Reading the interface of a minibinder against a YchF domain

The starting design is a helical minibinder of 87 residues that lays its first, second and fourth helices against its target, a bacterial YchF C-terminal domain-containing protein. All structures here are computer models, and the effects on binding are predicted from them, not measured.

Target sequence: MKISDTALNQIIQTGYQLLGLKTFFTSGEKETRAWSAKKEFNAGQCSGIIHTDIERGFIRAETVSYNDYISHNGEQGSKDNGVWRQEGKDYIVNEGDVIYFRFNV

Starting binder sequence: SITKQTIRLAVEFLAENVDKMPPVEIFIAAAGLAAIGAENPDLSKKEKRELARRLLKLLEKGKKKITSAYERKFFFEFRKFVEEILN

Structure prediction before any mutation:
């Protein structure tokens, strides 16, 4: 007898909540990727999950909410509709945020 | 609610699929099972300790796949959580 997908999803969601995690996405030249971070993490800390160089050289987080990203058909639509934001290092990243990190080499 | 049998099937599923799963997903699923097991009225103390032992074994398999300091931090946090909640 195999575990149902519903029960497996409940187990995973329970673990997600207990570990205090949130998901954010990165928008890059080649792909969009999902990342798991502690709920208290700010943009600087989230950039460090991707690579320490990004955290070290952090300039800004270009950010859009998940709902705005979907509603406006991605990055360009979000920019055209004025929902693409510039956030600083201390911005507490929200669940589902789509972020393009700008940083110095 | 999740039964004792469902917990056992979930552990078996994770053991069978650990090689296909990213380390963080293994850690998240094992944390959920530890919490569900800790709250399950049908698991004896012995059964909780056995569940903890099996989940710790899955964590060690996931640890071998770690490629980042962030994933390593999750491993240590989860190992501590499983040991404490199921003891």

Near the binder's N-terminus, Ile2, Thr6, Leu9 and Phe13 meet the target's opening stretch. Ile28, Ala31, Leu33, Ala35 and Ile36 of binder helix 2 follow a target helix from Ile11 to Leu19. From binder helix 4, Tyr70, Phe74 and Glu77 reach the strands carrying target Leu21, Ser36 and Lys38. Every mutation below is in the binder, and target residues are always identified as such.

Q: Consider Phe74 to Val. Is it predicted to raise, lower or preserve binding relative to the starting design?

A: It lowers predicted binding. Phe74 rests against target Leu21, and with valine the binder cannot be placed reliably. The shorter side chain may remove support that this version of the interface needs. Phe74 stays.

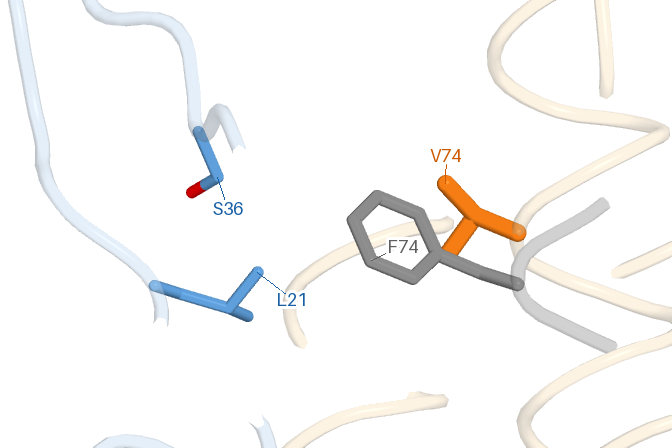
Phe74 to Val near target Leu21 and Ser36, with the old side chain in gray, the new one in orange and target residues in blue. Throughout, dashed lines are the polar contacts of just the one model drawn; a bond that most other predictions lack is treated as absent in the text.

Q: Relative to the starting design, is a variant with Ile2 to Asp, Thr6 to Met and Leu9 to Asn a tighter or a looser binder?

A: Looser, by prediction. Originally, Ile2 lies against target Gln10 and Ile11, Thr6 against target Ile3, and Leu9 against target Met1. The variant has no dependable bound arrangement. Making two hydrophobic residues polar is a plausible cost, but no single mutation can be blamed, and none is kept.

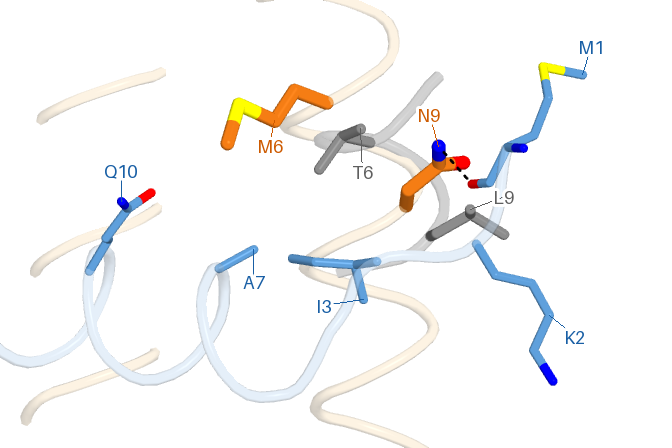
Thr6 to Met and Leu9 to Asn, with target Met1, Ile3, Ala7 and Gln10.

Q: Would you label Ile2 to Tyr, Phe13 to Tyr and Glu77 to Lys, made together, as a gain, a loss or neutral?

A: A predicted loss, so the starting design stands. The variant's placement is uncertain, but the old contacts offer clues. Glu77 forms a salt bridge with target Lys38, which lysine would tend to repel. Tyrosine at 13 brings a hydroxyl toward nonpolar target Ile3 and Leu8, while at 2 it adds bulk. Any of these could contribute.

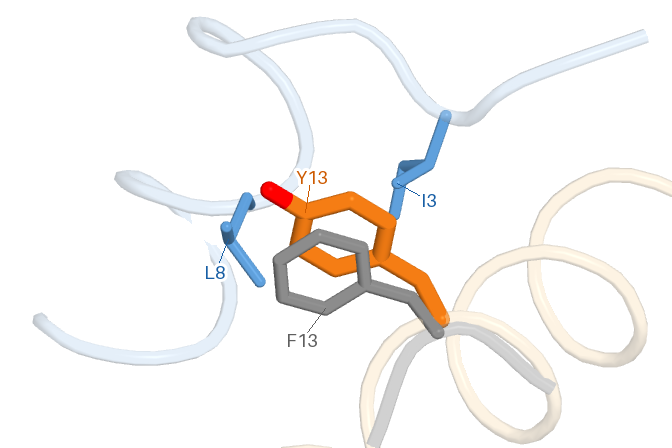
Phe13 to Tyr beside target Ile3 and Leu8, with the variant overlaid on the earlier design.

Q: Could Thr6 to Asp give the binder a tighter hold on the target?

A: Yes, the modelled hold is tighter. This helix 1 position trades contact with target Ile3 for target Ala7. Binder Ile2 also reaches that alanine, while Ala35 eases away from target Leu18. The binder may settle a little differently, although no charge pairing appears that would explain a preference for aspartate. This becomes the best design so far.

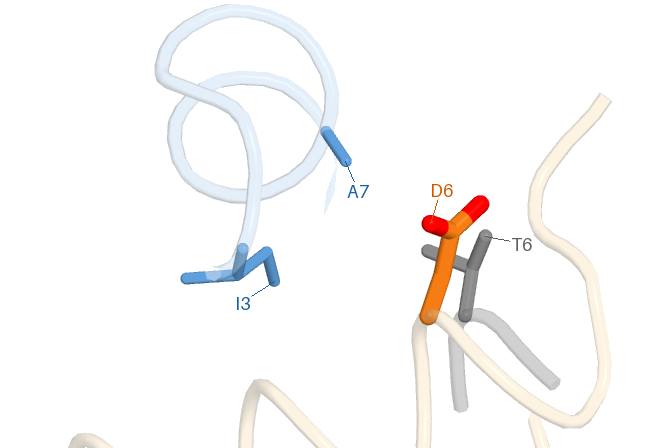
Thr6 to Asp, with target Ile3 and Ala7.

Q: Does combining Asp6 to Ser, Ala29 to Leu, Leu33 to Val and Phe78 to Ala gain or lose affinity compared with the best design so far?

A: It gains predicted affinity. Leu29 presses against target Leu8 and Ile11, where alanine only grazed the latter, while Ser6 and Val33 make lighter contact than their predecessors. Position 78 skims target Leu19 with either side chain, but binder Phe81 now settles against that leucine. The credit cannot be divided, and all four mutations carry forward.

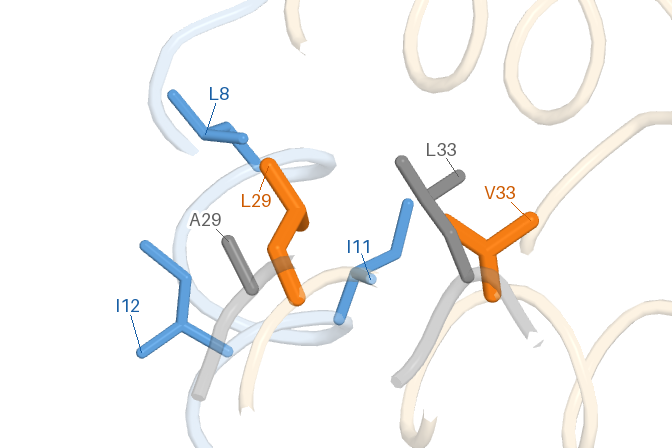
Ala29 to Leu and Leu33 to Val, facing target Leu8, Ile11 and Ile12.

Q: Consider Gln5 to Leu, Glu16 to Asp and Ala35 to Thr. Do they raise, lower or preserve binding?

A: They roughly preserve predicted binding. Leu5 makes fuller contact with target Met1, as does Thr35 with target Leu18, and position 16 has no consistent partner either way. Added contact does not automatically improve a design, and these mutations are left behind.

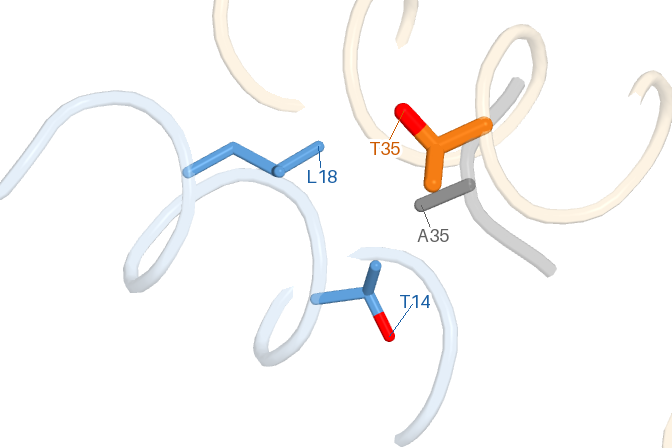
Ala35 to Thr, with target Thr14 and Leu18.

Q: Relative to the current best design, does Phe74 to Val make a tighter or a looser binder?

A: Tighter in the prediction, although the same mutation hurt the starting design. The ring's contacts with target Leu21 and Lys38 give way to a light touch on target Leu19. Binder Tyr70 now lies against target Ala37 and hydrogen bonds to its backbone, losing its bond to the backbone of target Lys38. Binder Val33 also closes on target Ile11.

The mutations already adopted evidently change what position 74 needs. Perhaps, with Ala78 one turn away, a smaller residue lets helix 4 reseat, but that link is not tested separately. Val74 is kept.

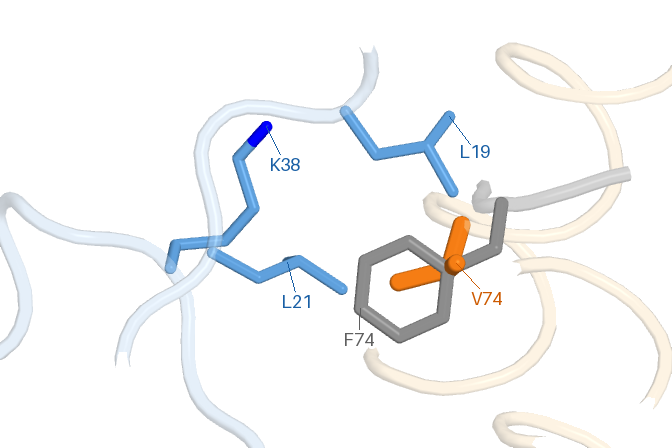
Phe74 to Val, with target Leu19, Leu21 and Lys38.

Q: Is Gly32 to Leu a gain, a loss or neutral for binding?

A: A large predicted loss. Gly32, in helix 2, lightly meets target Ile11, Thr14 and Gly15, and the leucine variant yields no trustworthy complex. Glycines let helices approach closely, so a bulky side chain probably has no room here. Gly32 stays.

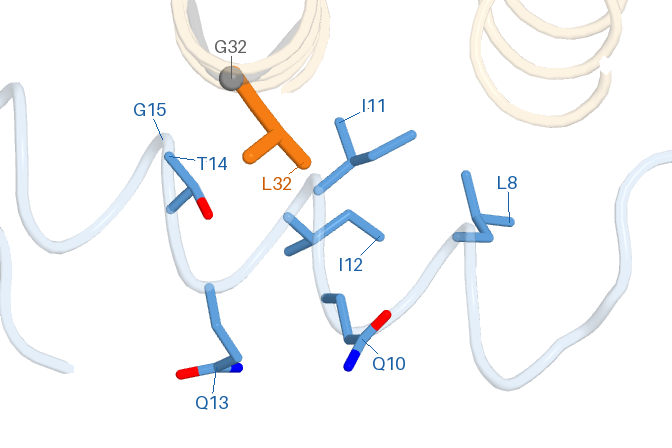
Gly32 to Leu overlaid on the earlier design, opposite the target helix around Ile11, Thr14 and Gly15.

Q: Could Phe13 to Leu tighten the binder's hold?

A: No, the expected hold stays similar. Leucine keeps the contact with target Leu8 but gives up target Ile3, which binder Ser6 now meets more fully. Binder Leu29 and Val33 also lose their close fit against the target helix. The rearrangement brings no net benefit, so Phe13 remains.

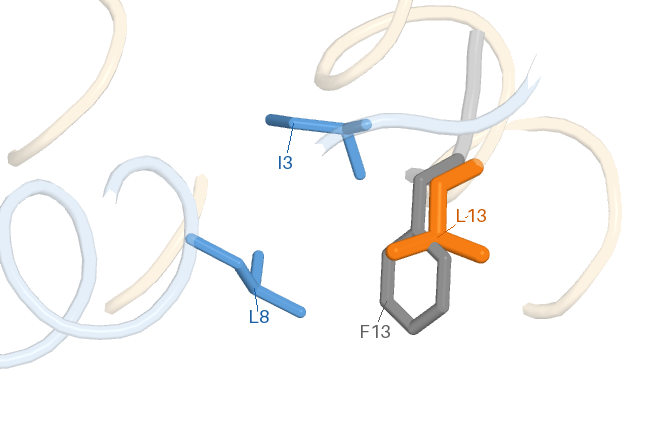
Phe13 to Leu, with target Ile3 and Leu8.

Q: Does a variant with Ser6 to Asp, Leu29 to Ala and Val33 to Leu gain or lose affinity against the best design so far?

A: It gains computed affinity. Asp6 returns to target Ala7, Leu33 maintains the contact with target Ile11, and Ala29 only brushes target Ile11 and Ile12. Binder Tyr70 recovers its hydrogen bond to the backbone of target Lys38. All three mutations are kept. They undo most of the earlier four-mutation set, leaving only Ala78, so a favorable group need not be favorable in every part.

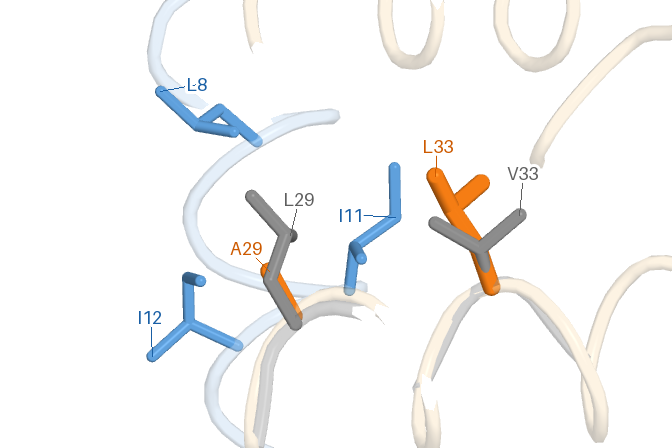
Leu29 to Ala and Val33 to Leu, facing target Leu8, Ile11 and Ile12.

Q: Consider Gly32 to Ile, Ala69 to Glu, Tyr70 to Glu and Phe81 to Ile. Is binding raised, lowered or preserved?

A: Predicted binding is greatly lowered, and no reliable complex emerges. Tyr70 had bonded to the backbone of target Ser36, Ala37 and Lys38 while leaning on target Phe41 and Ile49, a role glutamate is unlikely to fill. Isoleucine may also crowd position 32. Phe81 had covered target Leu18 and Leu19, whereas Ala69 had no regular partner. The effects cannot be separated, and the set is dropped.

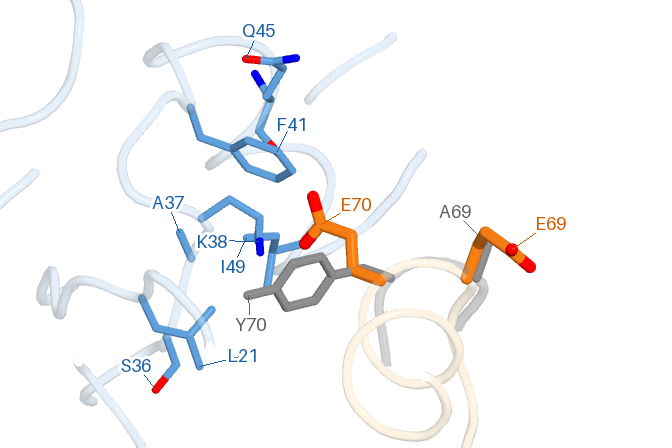
Tyr70 to Glu and Ala69 to Glu overlaid on the earlier design, near target Ser36, Ala37, Lys38, Phe41 and Ile49.

Q: Relative to the best design so far, is the Ile36 to Thr variant tighter or looser?

A: Neither, as predicted affinity is about the same. Ile36 in helix 2 sits against target Ile11 and Thr14, which the smaller, more polar threonine only just reaches. Close contact here seems dispensable, but the mutation offers no advantage and is not adopted.

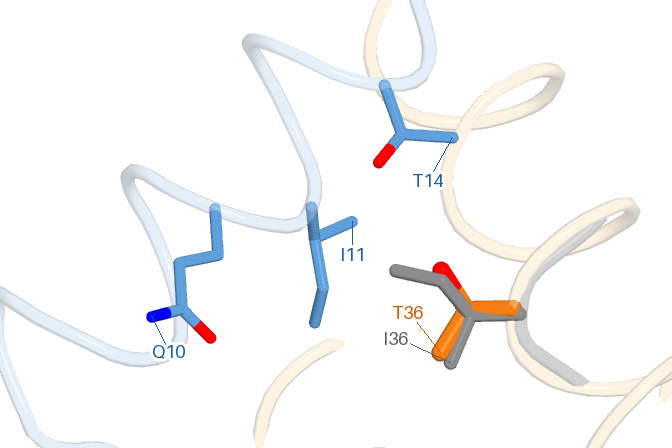
Ile36 to Thr, with target Gln10, Ile11 and Thr14.

Q: Which label fits Phe81 to Ile: gain, loss or neutral?

A: Neutral, by prediction. Phe81 in helix 4 spans target Leu18 and Leu19, while isoleucine holds only the former. Binder Tyr70 also loses its backbone bond to target Lys38. A smaller hydrophobic residue appears adequate, which suggests that this mutation alone does not explain the large loss in the group that included it. Phe81 is retained.

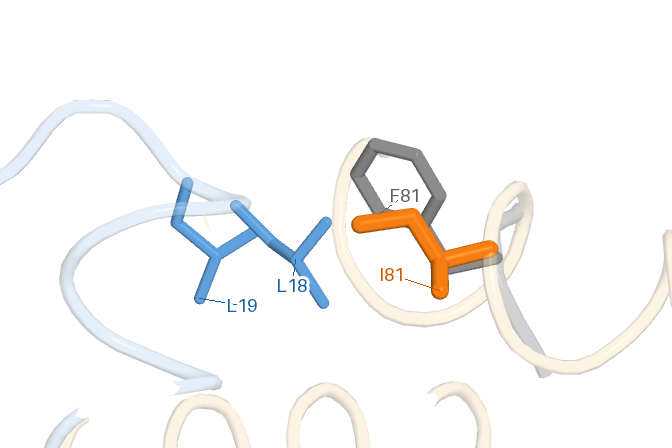
Phe81 to Ile, with target Leu18 and Leu19.

Q: Could Tyr70 to Trp give a tighter hold on the target?

A: No, the modelled hold is far looser. Tryptophan still meets target Ser36, Ala37 and Ile49, but the backbone hydrogen bonds vanish, along with the contacts to target Lys38 and Phe41. The site probably depends on tyrosine's particular shape and its hydroxyl, which a larger aromatic ring cannot replace. Tyr70 stays.

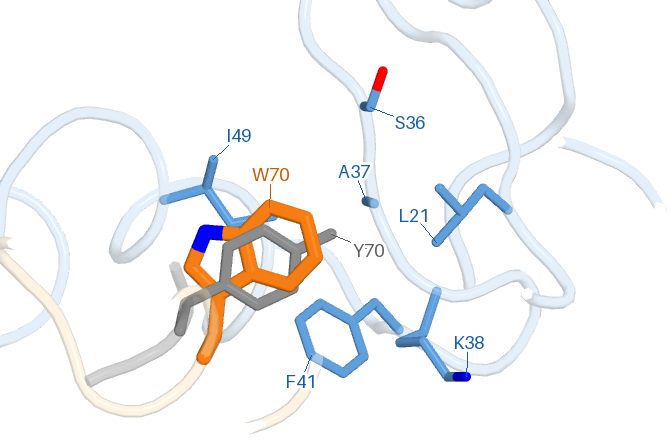
Tyr70 to Trp, among target Ser36, Ala37, Lys38, Phe41 and Ile49.

Q: Does Ile28 to Leu gain or lose affinity compared with the best design so far?

A: It loses a great deal of predicted affinity. Ile28 in helix 2 nestles among target Ile12, Gly15, Tyr16 and Leu21, and leucine retains only the last two. The side chains are equal in size and similarly hydrophobic, so the difference likely lies in shape, with isoleucine branching closer to the backbone. Ile28 stays.

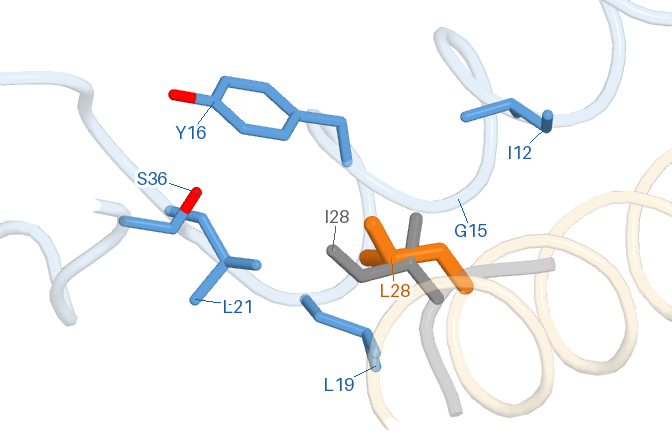
Ile28 to Leu, among target Ile12, Gly15, Tyr16 and Leu21.

Q: Consider Val24 to Leu, Ala31 to Ile and Ala78 to Phe. Do they raise, lower or preserve binding?

A: They lower predicted binding sharply. Ile31 adds target Gly15 to the existing contact with target Leu19, and Phe78 bears more firmly on that leucine. However, position 24 loses its faint contact with target Leu21, and binder Tyr70 loses its backbone bond to target Ala37. Three enlargements together may overfill the interface, though none is tested alone. The variant is set aside.

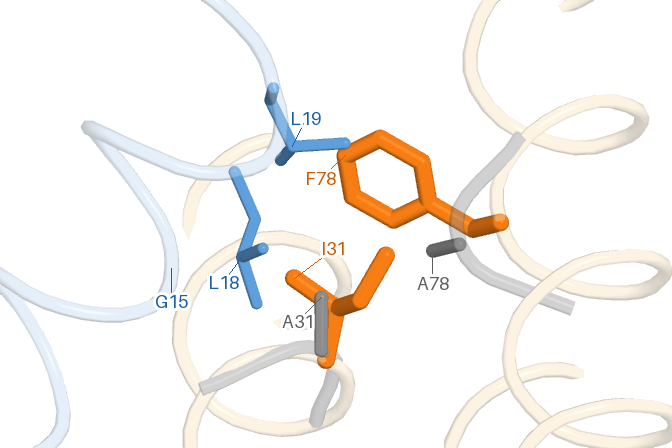
Ala31 to Ile and Ala78 to Phe, with target Gly15, Leu18 and Leu19.

Q: Next to the best design so far, is Phe13 to Met a tighter or a looser binder?

A: Neither, since computed affinity roughly matches. Like leucine, methionine keeps target Leu8 and lets go of target Ile3. The bond from binder Tyr70 to the backbone of target Lys38 also lapses. Position 13 seems to accept several hydrophobic shapes, and Phe13 is left in place.

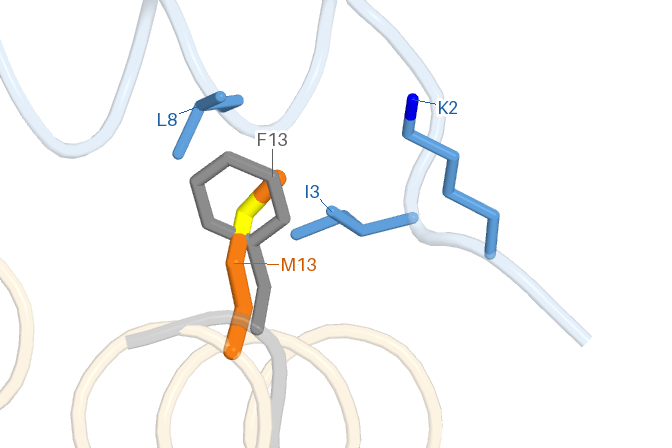
Phe13 to Met, with target Lys2, Ile3 and Leu8.

Q: Do Phe13 to His, Leu33 to Glu and Tyr70 to Arg together count as a gain, a loss or neutral?

A: A large predicted loss, with the binder's position left uncertain. Each mutation puts a polar or charged group where hydrophobic surfaces had met: position 13 by target Ile3 and Leu8, 33 by target Ile11, and 70 by target Phe41 and Ile49. The tryptophan result makes losing Tyr70 a likely contributor, but its share is unknown. None is kept.

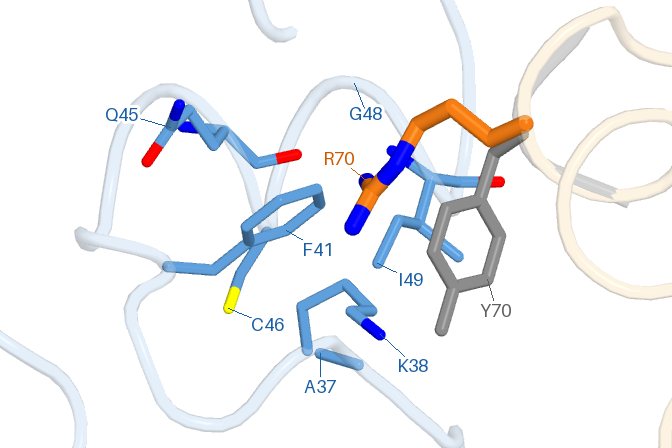
Tyr70 to Arg overlaid on the earlier design, near target Ala37, Lys38, Phe41 and Ile49.

Q: Could Val24 to Asn strengthen the binder's hold?

A: No, the predicted hold is looser. Val24 in helix 2 grazes target Leu21 and Ser36, whereas asparagine forms a hydrogen bond to that serine. The new bond may not repay the cost of taking a polar amide out of water. Val24 stays.

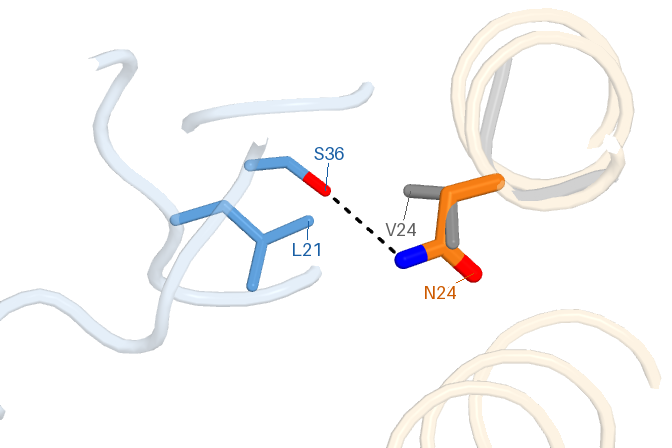
Val24 to Asn, with target Leu21 and Ser36.

The best design overall is the one obtained by restoring Asp6, Ala29 and Leu33. It differs from the start by Thr6 to Asp, Phe74 to Val and Phe78 to Ala. Its predicted binding is far better than the starting design's, and its interface is modelled with confidence.

Final binder sequence: SITKQDIRLAVEFLAENVDKMPPVEIFIAAAGLAAIGAENPDLSKKEKRELARRLLKLLEKGKKKITSAYERKVFFEARKFVEEILN

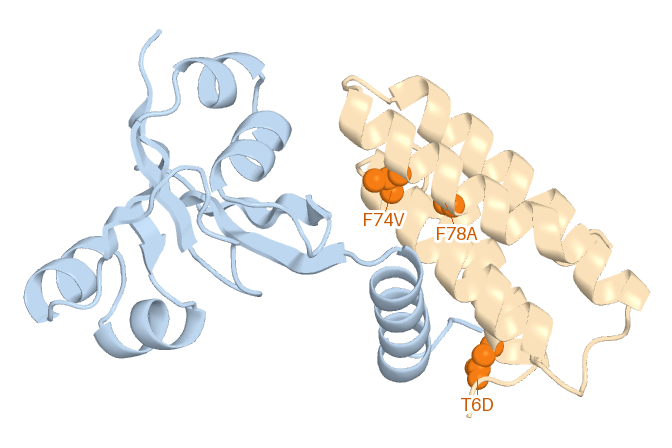
The whole final complex, with the target in pale blue, the binder in pale orange and the side chains that differ from the start as orange spheres.

Against this target, the predictions favor a binder built around Ile28 and Tyr70. Isoleucine fits among target Ile12, Gly15, Tyr16 and Leu21, while tyrosine combines hydrogen bonds to the target backbone from Ser36 to Lys38 with contact against target Phe41 and Ile49. Even a similar replacement fares much worse at either position. The predictions also favor glycine at 32, facing the target helix, and the small pair Val74 and Ala78 alongside Asp6, with the benefit of Val74 depending on the surrounding sequence.

Other positions allow more freedom. Hydrophobic alternatives serve about equally at 13 and 81, and 36 tolerates threonine. The best design also retains Ala31 against target Leu19, Leu33 against target Ile11 and the salt bridge from Glu77 to target Lys38, although none is tested alone. The predictions argue against bulk at 32, enlarging 24, 31 and 78 together, asparagine at 24, and making several hydrophobic contact residues polar at once.